# A minibinder against an Acidaminococcus helix-turn-helix regulator

A glycine near the start of a helix gave this site its character: with no side chain, it left the backbone open to a partner's close approach. It belonged to the target, a helix-turn-helix transcriptional regulator from Acidaminococcus.

Target sequence: MDPEDWKNFRDNMRYHRLKQGISIAAMGRIVGHSPGWVSATETGAYIRWPNTEELLAVSKALGLTLRQMIQPVPKGTVLYVTPYEADRGLENLEAIRKHKGLSKSSFAVLIDVTDSQYSNVSNGYNGFGIKTWWKIADALGMDLNILIGRKGNGL

The starting binder, 63 residues in three helices: MTEEEKKKLEIEDFAYENFADILKEVRERGGSVKELEEVLRKYFPKVDEELLREFVKDFRSYL

Predicted complex (target, then binder):
């Protein structure tokens, strides 16, 4: 498998797993590996490359062929948010909140997160998970790429 | 699903979404199982001890 196919496979593994609502731990149980194996495989931070049987188990678990797994994910799909992008996203969320004239608790309701989650993340204690970023963008009717600063407004 | 079960799943999801970052921090501290346990307690100060042992068992294979 060439490097581009391998990247596409990892991207599709993460994309379709998340889209189907399958947790990392649940995916591990389905494919017969630990949750750590799933995380290491998706990120490419893997010491031992998956063998053919492992790749087939992943594609079967997601209901896809290996040919489908090596195709690029849809353009604009956000699978990871860097620390810099998370900071930009939080700045933009705070700017949106202030523009709307909402308290943090009212804004948390609007973006479908708990008061404590928004407060903790805005104070720098934790980050949002990728599914939460997808949910926030959907709740605001925004392209997540714009929210996290990958694309400028109007581009 | 009970509140405890929901909280456990949320902790598991957070730990494995940050798997590479946690391992990187452990390696920077010396890469021992002791350091792994300390880093995990930093991320999850109130984690159930059984769940912590499960994390250590799985994470240590990738140190």
């Amino acid at each position: 498998m060439d490097p581009e196919d391998w990247k596409n496979f990892r991207d599709n593994m993460r994309y379709h797993r998340l889209k189907q609502g399958i947790s990392i731990a649940a995916m591990g149980r389905i494919v017969g590996h630990s949750p750590g194996w799933v995380s290491a495989t998706e990120t490419g931070a893997y010491i031992r490359w998956p063998n053919t049987e492992e790749l087939l188990a992943v594609s079967k678990a997601l209901g896809l062929t290996l040919r489908q797994m090596i195709q690029p994910v849809p353009k604009g799909t956000v699978l990871y948010v860097t620390p810099y992008e998370a900071d930009r996203g939080l700045e933009n969320l705070e700017a949106i909140r202030k523009h709307k004239g909402l308290s943090k608790s009212s804004f948390a309701v609007l973006i479908d997160v708990t008061d404590s989650q928004y407060s903790n993340v805005s104070n720098g204690y934790n980050g949002f998970g990728i599914k939460t970023w997808w949910k926030i963008a959907d709740a605001l009717g925004m392209d997540l790429n714009i929210l996290i600063g990958r694309k400028g407004n109007g581009l | 699903m009970t509140e405890e079960e929901k909280k456990k799943l949320e902790i598991e999801d957070f730990a494995y979404e940050n798997f590479a970052d946690i391992l990187k921090e452990v390696r920077e501290r010396g890469g021992s199982v002791k350091e792994l346990e300390e880093v995990l307690r930093k991320y999850f100060p109130k984690v159930d001890e059984e769940l912590l042992r499960e994390f250590v068992k799985d994470f240590r294979s990738y140190l």

All structures and outcomes here were computed rather than measured, so they are plausible but untested predictions.

At the start, the binder's Tyr16, Phe19, Asp58 and Tyr62 gathered around that glycine, target Gly36, while binder Glu17 formed salt bridges with target Arg14 and Arg17. Each design was made from the running best, and its mutations were carried forward only if it took that place.

## The middle of helix 1

The first design made Asp13Glu, lengthening a binder side chain that only grazed target Ser23. The result was a large predicted gain, and it became the running best. Glu13 formed a salt bridge with target Arg17, lay against Ser23 and Ile24, and hydrogen-bonded to the Ile24 backbone. The extra methylene probably brought the carboxylate within reach of these partners.

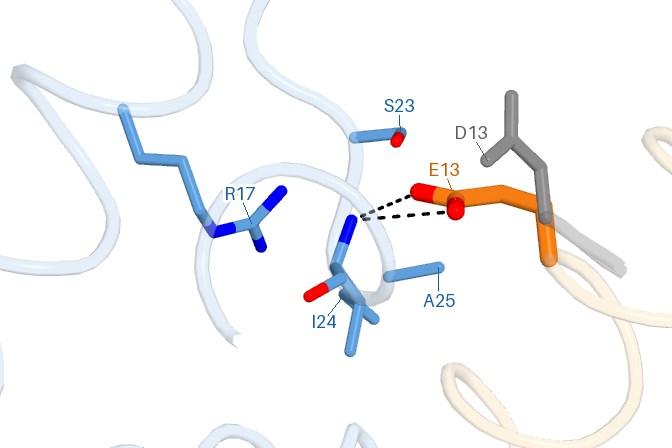
Asp13Glu, with the old side chain gray, the new one orange, and target Arg17, Ser23, Ile24 and Ala25 blue. Throughout, dashed lines are the polar contacts of just the one model drawn; the text goes by what most predictions agree on, which may be fewer bonds.

Glu13Pro/Glu17Leu replaced that glutamate along with Glu17, which now paired with target Arg14 and leaned on Ile24. This was predicted to be severely damaging. No reliable bound arrangement emerged; the missing carboxylates and a proline's disruption of the helix were both plausible causes.

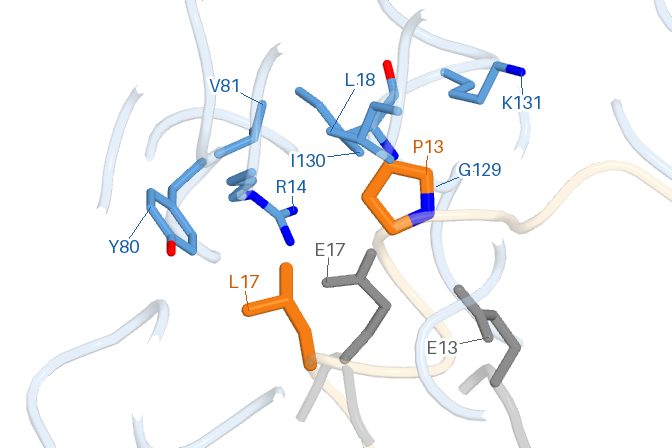
Glu13Pro/Glu17Leu, overlaid on the earlier pose, near target Arg14, Leu18, Gly129 and Ile130.

Glu17Lys/Phe19Leu reversed the charge facing target Arg14 and exchanged the ring that covered target Gly36, Ser39 and Ala40. A much weaker binder was expected, and the design could not be placed with confidence. Lysine may have been repelled by the target's arginines, but its effect could not be separated from the leucine's.

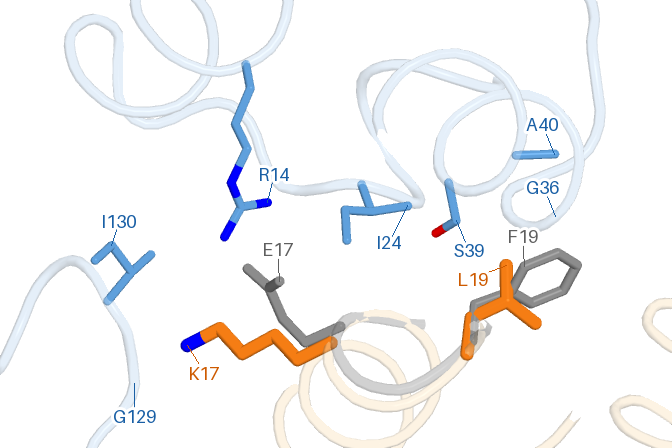
Glu17Lys/Phe19Leu, overlaid on the earlier pose, with target Arg14, Ile24, Gly36, Ser39 and Ala40.

## Helix 2 and the following loop

Lys46Arg swapped basic residues at a binder loop position with no persistent target contact. It was predicted to be tolerated, without advantage, and was not kept. The arginine found no steady partner either, although binder Ala20 picked up target Thr43.

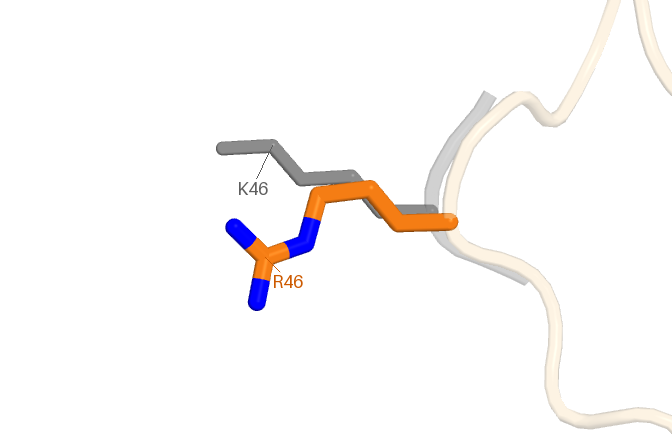
Lys46Arg, with no target residue near enough to draw.

Glu35Ala trimmed a residue of binder helix 2 that likewise had no lasting hold on the target. The outcome was a predicted loss. Alanine made no steady contact, so the interface offered no explanation.

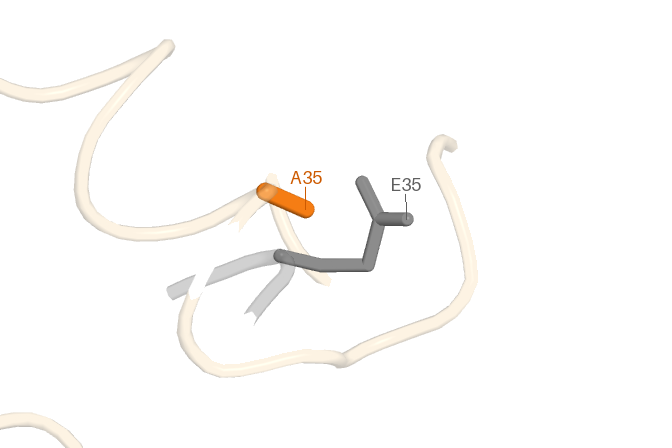
Glu35Ala, with no target residue in drawing range.

## The end of helix 3

Glu13Gln/Tyr62Phe neutralized the partner of target Arg17 and removed the hydroxyl from Tyr62, which rested on target Gly36 and Ala40 and hydrogen-bonded to the Trp37 backbone. The pair was predicted to diminish binding sharply. Gln13 merely brushed target Ser23, while Phe62 sat against target Gly36, Trp37, Ala40 and Tyr46 without the hydrogen bond. Broader packing apparently could not make up for the lost polar interactions.

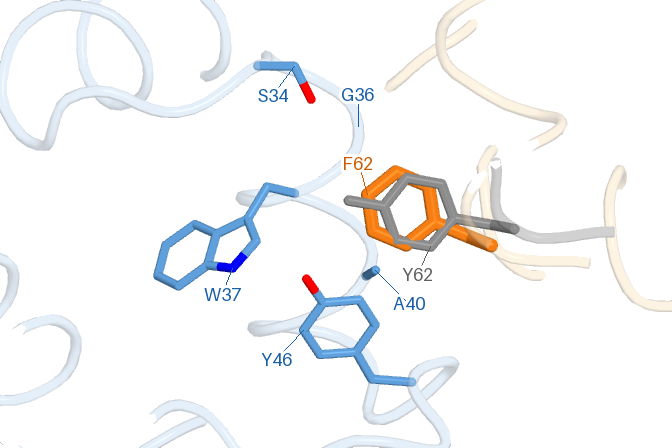
Tyr62Phe among target Ser34, Gly36, Trp37, Ala40 and Tyr46.

Tyr43Trp/Ser61Lys enlarged a helix 2 aromatic that had no steady target partner and replaced a serine that skimmed target Ile47. Predicted to be advantageous, both mutations were carried forward. Trp43 had no stable contact at this stage and Lys61 only grazed target Ser34, leaving the improvement unexplained.

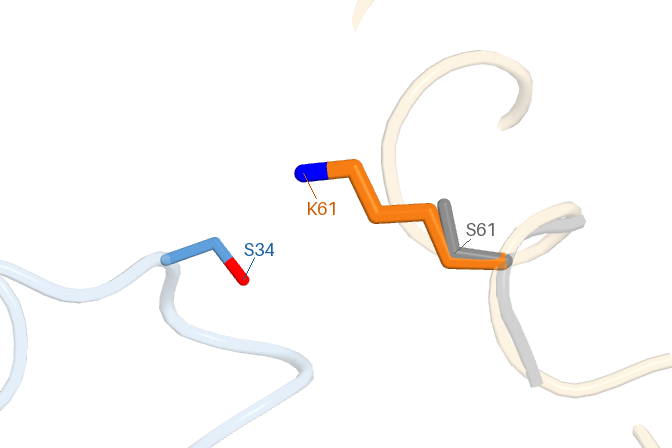
Ser61Lys beside target Ser34.

## The aromatic residues of helices 1 and 3

Tyr16Gln/Arg27His changed a ring lying across target Ile24, Pro35 and Gly36, and an arginine resting on target Tyr46. The predicted loss was large, with no dependable pose to inspect. Removing the aromatic cover from that nonpolar patch was a likely cause, though His27 may have contributed.

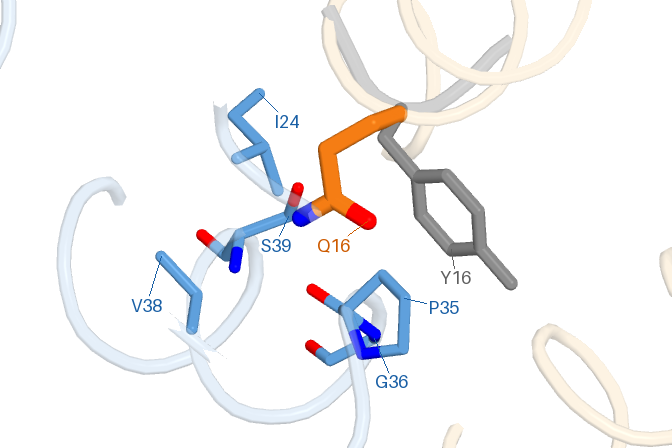
Tyr16Gln, overlaid on the earlier pose, with target Ile24, Pro35, Gly36, Val38 and Ser39.

Phe14Tyr/Asp21Glu added a hydroxyl to a ring that just reached target Asn126 and lengthened an aspartate with no regular contact. This design was expected to be a stronger binder and became the running best. Tyr14 settled against target Asn126 and Gly127, hydrogen-bonding to the Gly127 backbone, and Glu21 met target Pro83. Binder Glu17 gave up target Arg14 for contact with Gly129 and a hydrogen bond to the Ile130 backbone. Closer engagement of this target loop may have helped, but neither mutation was tested alone.

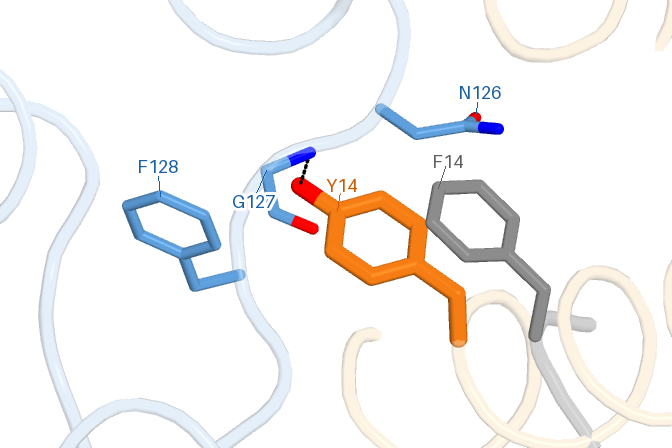
Phe14Tyr beside target Asn126, Gly127 and Phe128.

Glu13Asp/Tyr62Phe shortened the side chain bridging to target Arg17 and again removed the hydroxyl facing the target's Trp37 backbone. It was predicted to be highly damaging. Asp13 retreated to a glancing contact with target Ser23, Phe62 packed without its hydrogen bond, and binder Glu17 returned to target Arg14. Given the first design, the shorter acid probably accounted for at least part of the loss.

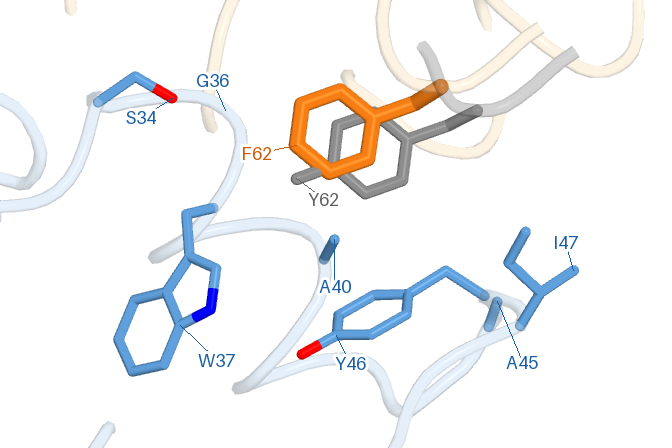
Tyr62Phe with nearby target residues, including Gly36, Trp37, Ala40 and Tyr46.

## Side chains facing the target's backbone

Glu13Trp put a bulky ring where the carboxylate had joined target Arg17 and the Ile24 backbone. This mutation alone was predicted to diminish binding greatly. No convincing complex was obtained, presumably because an indole could neither pair with the arginine nor accept the hydrogen bond.

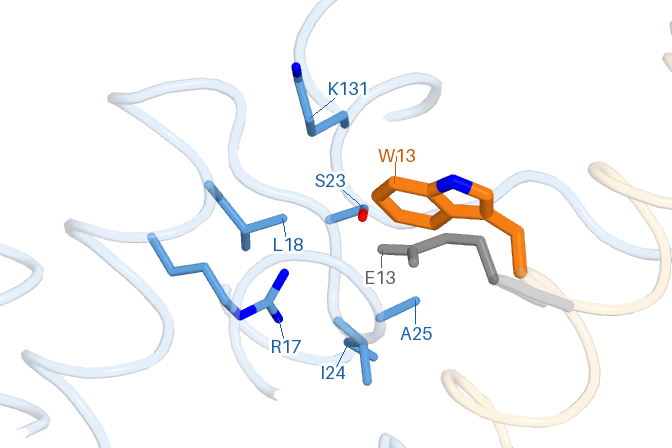
Glu13Trp, overlaid on the earlier pose, near target Arg17, Leu18, Ser23 and Ile24.

Glu13Thr/Asp58Tyr altered the same glutamate together with Asp58, which hydrogen-bonded to target Ser34 and the Gly36 backbone. A large predicted loss followed, and the binder's placement was uncertain. Threonine was probably too short, besides being uncharged, while tyrosine may have crowded the space beside the glycine.

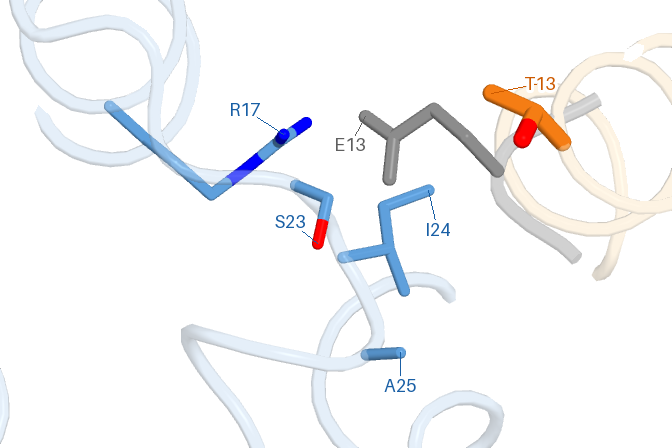
Glu13Thr, overlaid on the earlier pose, with target Arg17, Ser23, Ile24 and Ala25.

Tyr14Arg replaced the ring that lay on target Asn126 and Gly127 and bonded to the latter's backbone. Predicted binding was essentially unchanged, so Tyr14 stayed. Arg14 hydrogen-bonded to the backbone of target Gly127 and Phe128 and touched Gly129, but binder Glu17 lost its hold on target Gly129 and Ile130. These changes may have cancelled out.

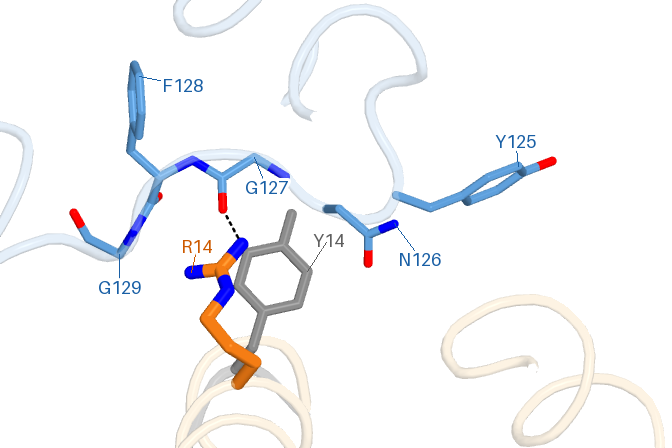
Tyr14Arg along target Tyr125, Asn126, Gly127, Phe128 and Gly129.

## The start of helix 1 and the glycine patch

Lys7Leu/Phe19Gln changed a lysine without a steady partner and the ring over target Gly36, Ser39 and Ala40. The combination was predicted to boost binding and became the running best. Leu7 lay against target Asn120, while Gln19 stayed on target Gly36 and Ser39 and added a hydrogen bond to the Gly36 backbone. Binder Glu3, Glu10 and Ile11 also engaged target Ser116, Gln117 and Asn126, respectively, although Tyr14 lost its hydrogen bond and its Asn126 contact. The longer footprint of helix 1, the glutamine's new bond, or both could have been responsible.

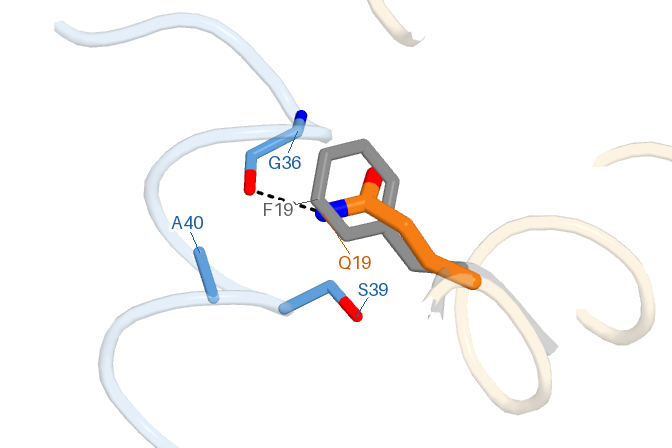
Phe19Gln against target Gly36, Ser39 and Ala40.

Glu10Phe/Tyr62His replaced a glutamate that touched target Gln117 and bonded through its own backbone to Asn126, plus the tyrosine spanning target Gly36, Trp37, Ala40 and Ile47. The design was expected to be a far weaker binder. Phe10 scarcely reached target Gln117 and Gly127, His62 retained only Gly36, and binder Glu3, Leu7 and Ile11 lost their new contacts. Both regions seemed to loosen, so neither mutation could be singled out.

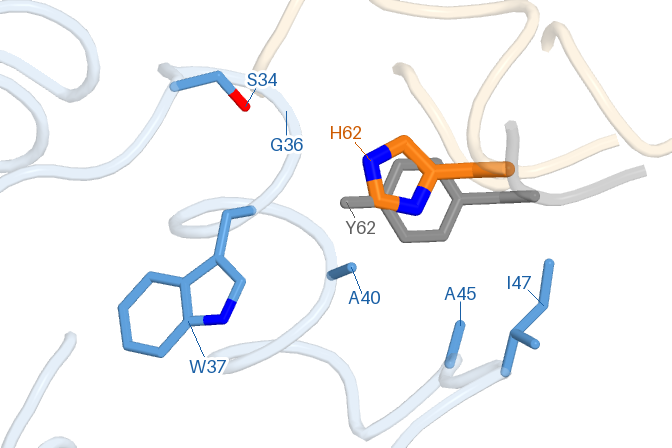
Tyr62His near target Gly36, Trp37, Ala40 and Ile47.

Tyr16Leu/Lys61Asn exchanged the ring on target Ile24, Pro35 and Gly36 and a lysine in light contact with target Ser34 and Ile47. This brought a predicted loss. Leu16 kept Ile24, Pro35 and its backbone hydrogen bond to target Ser39, but no longer covered Gly36. Asn61 had no steady partner, and binder Pro45 left target Tyr125. Leucine perhaps replaced the ring's surface only in part, though the asparagine could also have mattered.

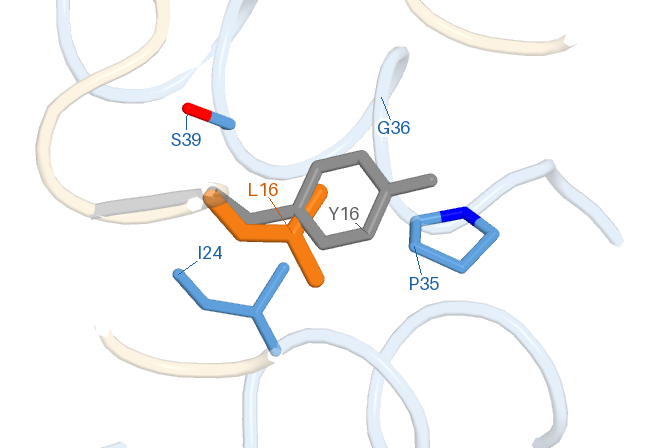
Tyr16Leu with target Ile24, Pro35, Gly36 and Ser39.

## The whole interface

The best design overall carried Lys7Leu/Asp13Glu/Phe14Tyr/Phe19Gln/Asp21Glu/Tyr43Trp/Ser61Lys, a large predicted gain over the start, with a confidently modelled interface.

Final sequence: MTEEEKLKLEIEEYAYENQAEILKEVRERGGSVKELEEVLRKWFPKVDEELLREFVKDFRKYL

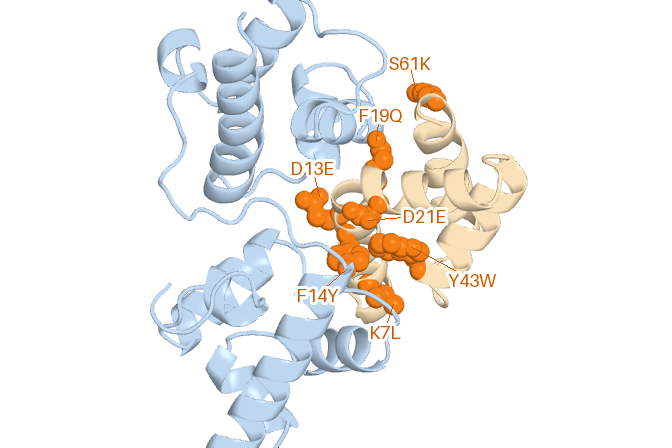
The final complex, with the target pale blue, the binder pale orange, and side chains that differ from the start as orange spheres.

The predictions most clearly favored glutamate at binder position 13, with the charge and reach to join target Arg17 and the Ile24 backbone. Around target Gly36, they favored Tyr16 for broad packing, with Gln19, Asp58 and Tyr62 hydrogen-bonding to exposed backbone, though these positions were only ever changed alongside others. Along helix 1, the preferred set included nonpolar Leu7, glutamates at 10, 17 and 21, and tyrosine or arginine at 14, facing the target's Gly127 loop.

They argued against shortening, neutralizing or enlarging Glu13. Less conclusively, because the mutations came in pairs, they also disfavored proline within helix 1, lysine or leucine at 17, bulky rings at 10 or 58, and giving up the tyrosine at 16 or 62.